The target is a bacterial endonuclease.

Target sequence: MSWSVYIILCSDDSLYTGISTDVERRFHQHQTGKGAKYFRSRQPQKIVFLDTGHCHSSAAQLEMQIKKMKRIDKARLISTRNTQVTEEK

Starting nanobody sequence: QVQLQESGGGLVQPGGSLRLSCAASGLTSGLNFMSWYRQAPGKERELVATTNLASGSTQYADSVKGRFTISRDNAKNTVSLQMNSLKPEDTAVYYCNLESVRNNRLTNYWGQGTQVTVSS

Backbone model:
Amino acid sequence: MSWSVYIILCSDDSLYTGISTDVERRFHQHQTGKGAKYFRSRQPQKIVFLDTGHCHSSAAQLEMQIKKMKRIDKARLISTRNTQVTEEK
Amino acid sequence: QVQLQESGGGLVQPGGSLRLSCAASGLTSGLNFMSWYRQAPGKERELVATTNLASGSTQYADSVKGRFTISRDNAKNTVSLQMNSLKPEDTAVYYCNLESVRNNRLTNYWGQGTQVTVSS
């Protein structure tokens, strides 16, 4: 079972970090009030980081590392692109 | 195939207004987010405004709140950016972006960019 680490930009400019085996379904849960308590007072706006292909333990480790980052370091992580991004121009 | 077509850039005086438009075709199922980014010379590309095509929720960079409005017409898969009270600091190339998340894969599609110049 492949786990993904994701970051969501929220309506209050905060960044939420999570892990899931199905990011589409998890995003829907957050949007509709069936997800994390964090989203009771704010809306998920978009996914800004996605790194897949983890086992559960490696996803959890990366999640913890990201949660400890200062905002500026999270922004750098996001801007240097995640591993599952394809650019079209 | 996803394609993005931008329009509406130009030269405007400070305090003026412009409306950018982006038409998307070839959208797939999954999560779809449309955004406007901008990039001034010598600076990194920055997010200006975003909307979730399913929920309609919106988000803006602090520097444009109250001045810019993102809106959408889902029947035409078109997103617009109404830019009011323009300042010289808003001068940049503005890019339409579609972020599609499907099958645990994130793909970004970018328009060609449209120049916005705010100068007296």

Every structure here is a computed model, and every binding outcome is a prediction rather than a measurement.

The first variant puts E99K into the nanobody's CDR3 (numbering runs sequentially along each chain). In the starting design, our initial reference, E99 forms a salt bridge with target K46. The result is a large predicted loss. No reliable binding pose emerges, plausibly because the new lysine repels the target's.

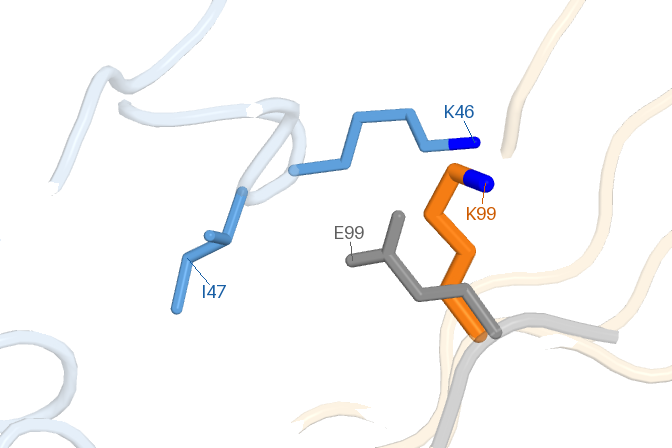
E99K overlaid on the reference pose near target K46 and I47, with the old side chain gray, the new one orange and target residues blue. In every panel, a dashed line is a polar contact in that particular model; the description keeps to bonds found in a majority of the models.

Next comes F33D/L106Q. In CDR1, F33 rests against target F27, Q45 and K46. In CDR3, L106 touches target L50 and V85 and makes backbone hydrogen bonds with Q84 and T86. The pair brings a large predicted loss, and the binder's placement becomes uncertain. Both swaps trade hydrophobic packing for a polar group, and either could be responsible.

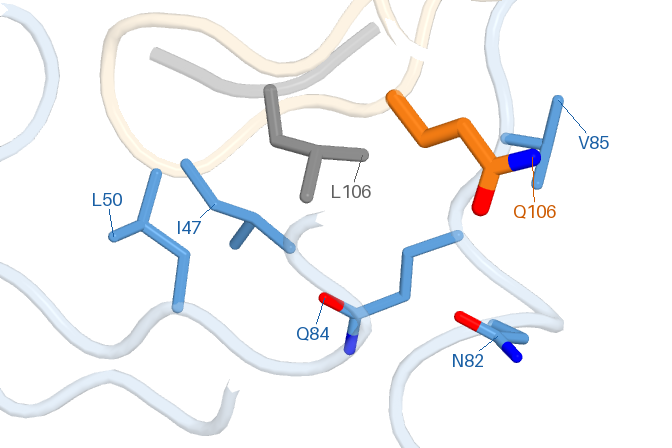
L106Q among target I47, L50, N82, Q84 and V85.

T50K/Y109H changes a CDR2 threonine lying against target K46 and a CDR3 tyrosine lying against target E88. Again the predicted loss is large, with no dependable pose. A positive charge beside target K46 is a likely culprit, though the histidine may contribute.

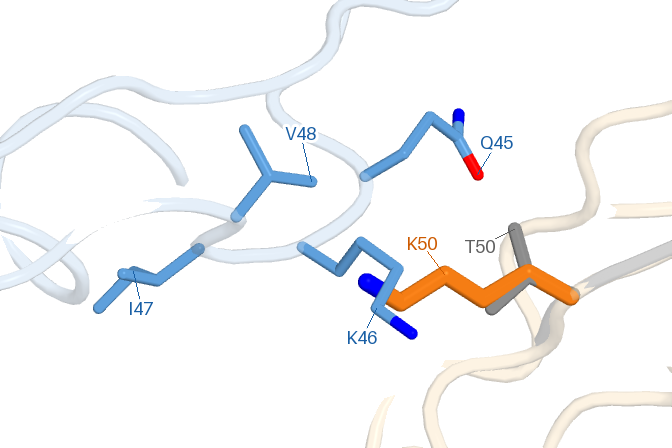
T50K overlaid on the reference pose beside target Q45, K46, I47 and V48.

In S55P/N104D, the original CDR2 serine hydrogen-bonds to target Q31, and the CDR3 asparagine to the backbone of target T21 and V23. This variant is a predicted loss. The proline makes no lasting contact, while the aspartate keeps the bond to target V23 but sits near the negatively charged D22. Binder N52 gains bonds to the target backbone, and binder L106 loses its own. Charge repulsion and the missing hydrogen bonds could both matter.

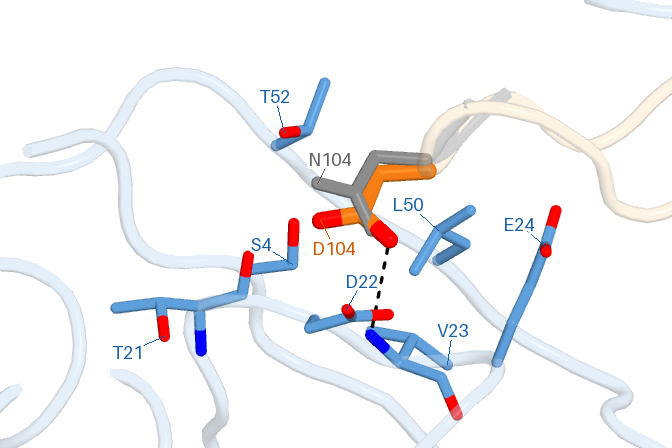
N104D near target T21, D22, V23 and E24.

E99W/R105Q replaces the salt-bridge partner of target K46, along with a CDR3 arginine that only grazes target L50, Q84 and T86. A large predicted loss follows. The model cannot place the binder reliably. Tryptophan may be too bulky beside target K46, although its effect cannot be separated from the other swap's.

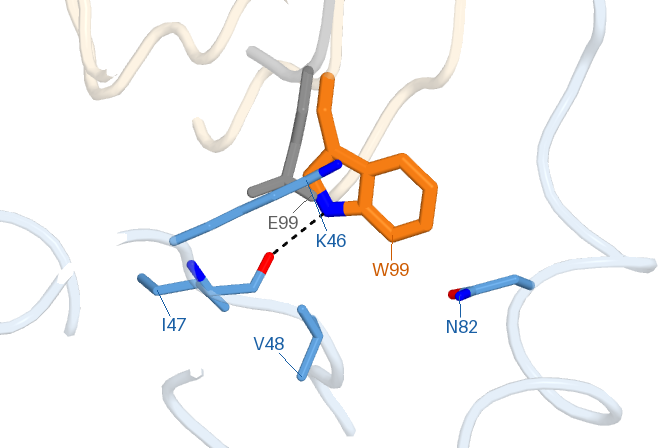
E99W near target K46, I47, V48 and N82.

T107S removes a methyl group from a CDR3 residue that leans on target T86. It comes out as a predicted loss. With the pose uncertain, contacts cannot explain why, but threonine's branched side chain may help keep this stretch extended.

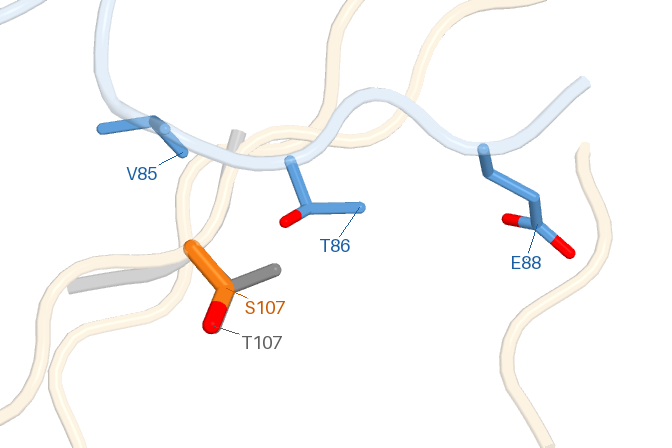
T107S alongside target V85, T86 and E88.

N104K revisits the asparagine that bonds to the backbone of target T21 and V23. The predicted loss is large, and no convincing complex forms. A positive charge might seem suited to nearby target D22, but lysine probably cannot reproduce the short amide's hydrogen bonds.

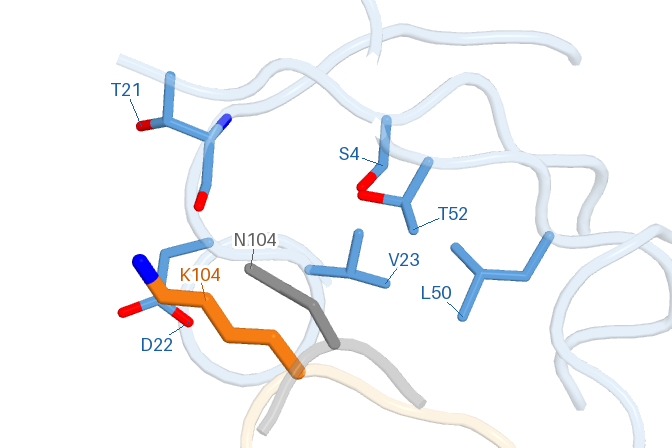
N104K overlaid on the reference pose near target T21, D22 and V23.

L106P alters the leucine that touches target L50 and V85 and pairs with the backbone of Q84 and T86. It produces a large predicted loss, leaving the pose unresolved. Proline shrinks the hydrophobic side chain, removes a backbone NH and restricts the loop's shape, any of which could hurt.

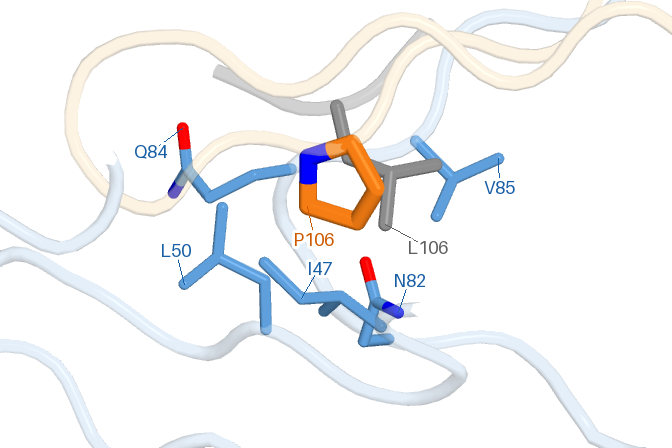
L106P overlaid on the reference pose near target L50, Q84 and V85.

Over in CDR2, Q59L replaces a glutamine that lies against target L9, S11 and Q45 and hydrogen-bonds to D13. This is a predicted gain, and the variant becomes the reference. Leucine packs against all the same residues without the hydrogen bond, suggesting that nonpolar contact suits the patch around target L9. Meanwhile, binder L106 loses its contact with target V85 and its backbone bonds to Q84 and T86, so those appear dispensable.

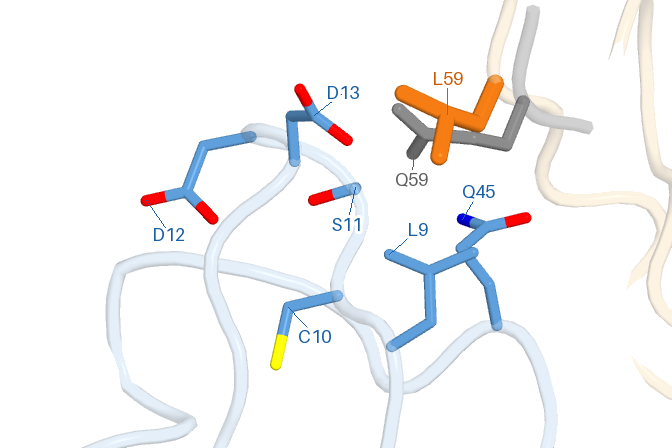
Q59L beside target L9, S11, D13 and Q45.

With Q59L carried forward, F33L changes the ring resting on target F27, Q45 and K46. The outcome is a large predicted loss, without a trustworthy pose. Leucine is hydrophobic too, so this position probably depends on phenylalanine's size or flat aromatic shape.

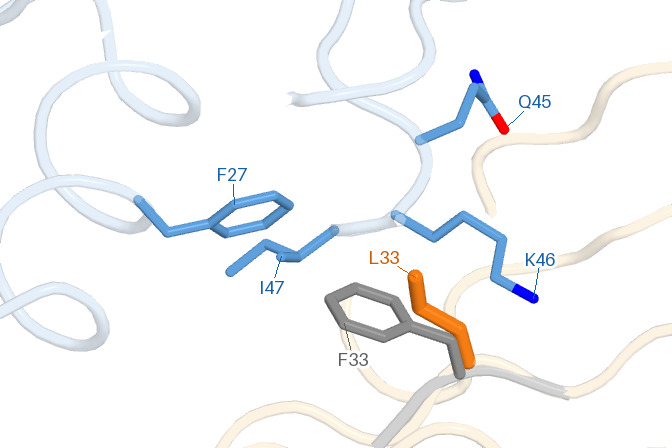
F33L overlaid on the reference pose against target F27, Q45, K46 and I47.

Y109F takes the hydroxyl off a tyrosine that, in the current reference, touches target T86. Predicted binding is essentially unchanged, and the swap is not kept. The phenylalanine settles against target E88, and the hydroxyl seems to add little.

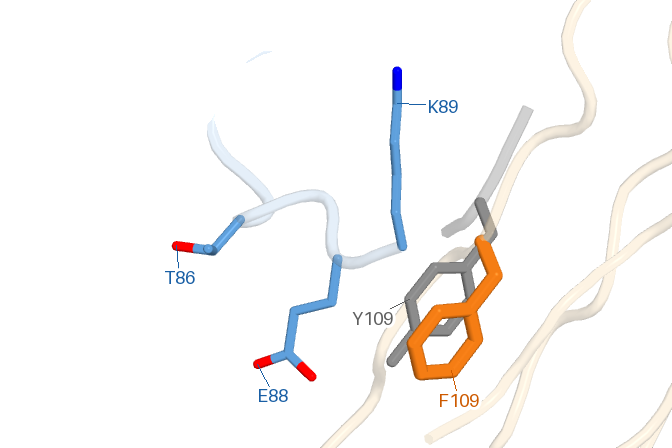
Y109F near target T86, E88 and K89.

G30E adds an acidic side chain in CDR1, where glycine just brushes target E24. The variant shows a predicted loss. The new glutamate finds no steady partner, although binder V101 now touches target E24. Repulsion between the acids, or the loss of glycine's flexibility, could be the cause.

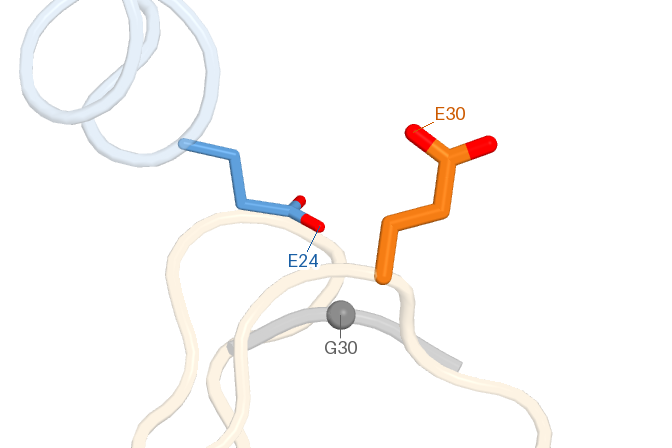
G30E with target E24.

Also in CDR1, S35Y replaces a serine that hydrogen-bonds to target K46. A large predicted loss results, and the binder has no well-defined placement. There is probably too little room for a ring so close to the lysine.

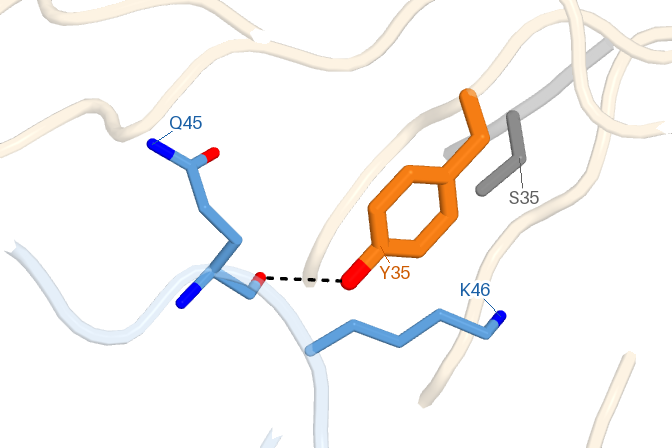
S35Y overlaid on the reference pose beside target Q45 and K46.

R102L/N103Q changes CDR3 neighbors: the arginine skims target E24, and the asparagine bonds to it through its backbone. The prediction stays about level, so the reference stands. Leucine also skims that residue, glutamine keeps the bond, and binder N52 gains a bond to the backbone of target P44. A contact made through the backbone can plausibly tolerate different side chains.

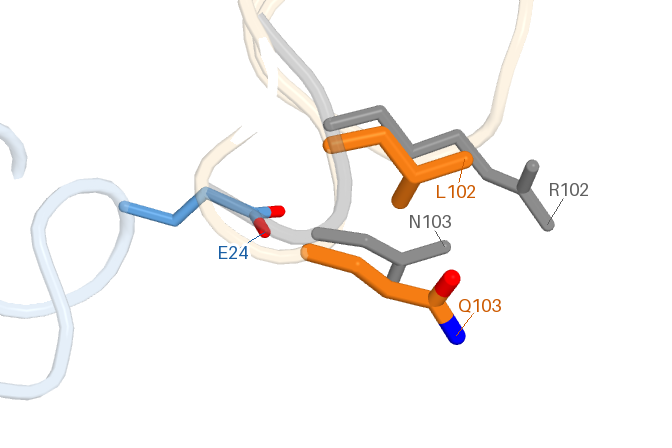
R102L and N103Q with target E24.

S100N/N103H pairs a swap at a CDR3 serine that has no consistent target contact with another at the asparagine whose backbone bonds to target E24. Together they give a predicted gain, and both join the reference. Binder N100 still lacks a steady partner, and H103 keeps the same bond. The contacts do not explain the improvement, and neither swap can be credited alone.

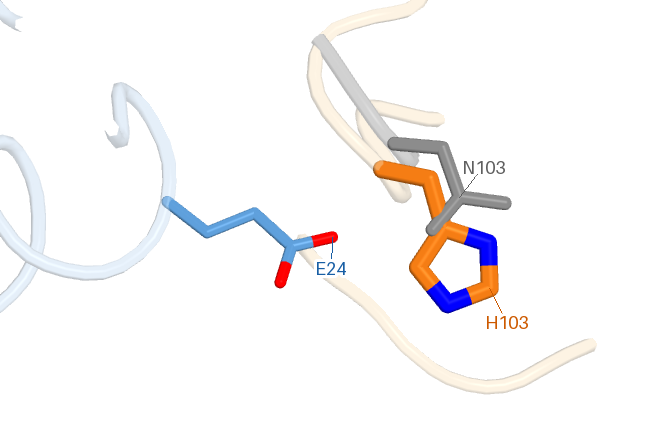
N103H with target E24.

E99T replaces the glutamate that now packs against target K46, forms a salt bridge with it and bonds to the backbone of target I47. The predicted gain is large, making this the new reference. Threonine hydrogen-bonds to target K46 and packs against it. Nearby, binder F33 reaches target I47, binder T50 touches target Q45, and the backbone of binder S57 bonds to that glutamine. Contacts from binder S57 to target Q43 and from binder L59 to target D13 disappear. A compact polar residue may let the surfaces fit more closely while still satisfying the target's lysine, which neither lysine nor tryptophan is likely to do.

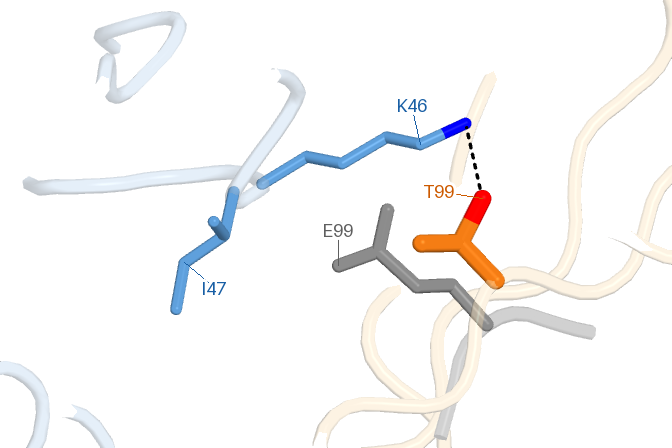
E99T beside target K46 and I47.

The best design is therefore Q59L/E99T/S100N/N103H, a large predicted gain over the start with a confidently modeled interface.

Final sequence: QVQLQESGGGLVQPGGSLRLSCAASGLTSGLNFMSWYRQAPGKERELVATTNLASGSTLYADSVKGRFTISRDNAKNTVSLQMNSLKPEDTAVYYCNLTNVRHNRLTNYWGQGTQVTVSS

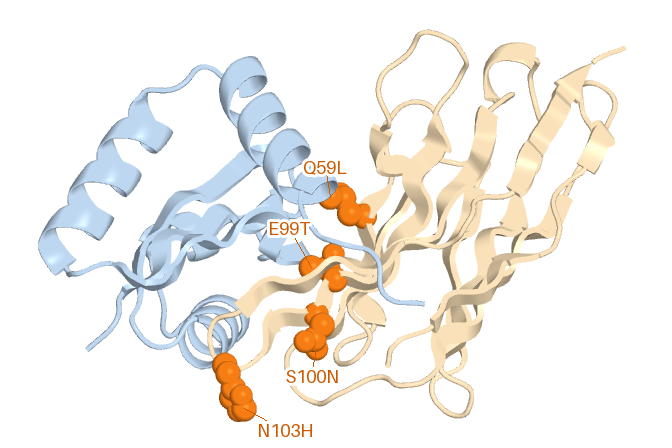
The whole final complex, with the target pale blue, the binder pale orange and side chains that differ from the start as orange spheres.

Against this target, the predictions favor surrounding its K46 with neutral hydrogen-bonding partners, here binder S35, Y37, N97 and T99. Threonine at position 99 does better than the salt-bridging glutamate, while every variant that adds a lysine or a large ring near target K46 fares badly.

For packing, they favor phenylalanine at binder position 33, against target F27 and Q45 through I47, and leucine at position 59, by target L9. Binder L106, which ends up along target I47 through L50, is best kept, as is its branched neighbor T107. Binder position 104 prefers asparagine for bonding to the backbone of target T21 and V23. Binder positions 102, 103 and 109 tolerate some change, but the predictions argue against a charge at 104, proline at 106 and glutamate at 30.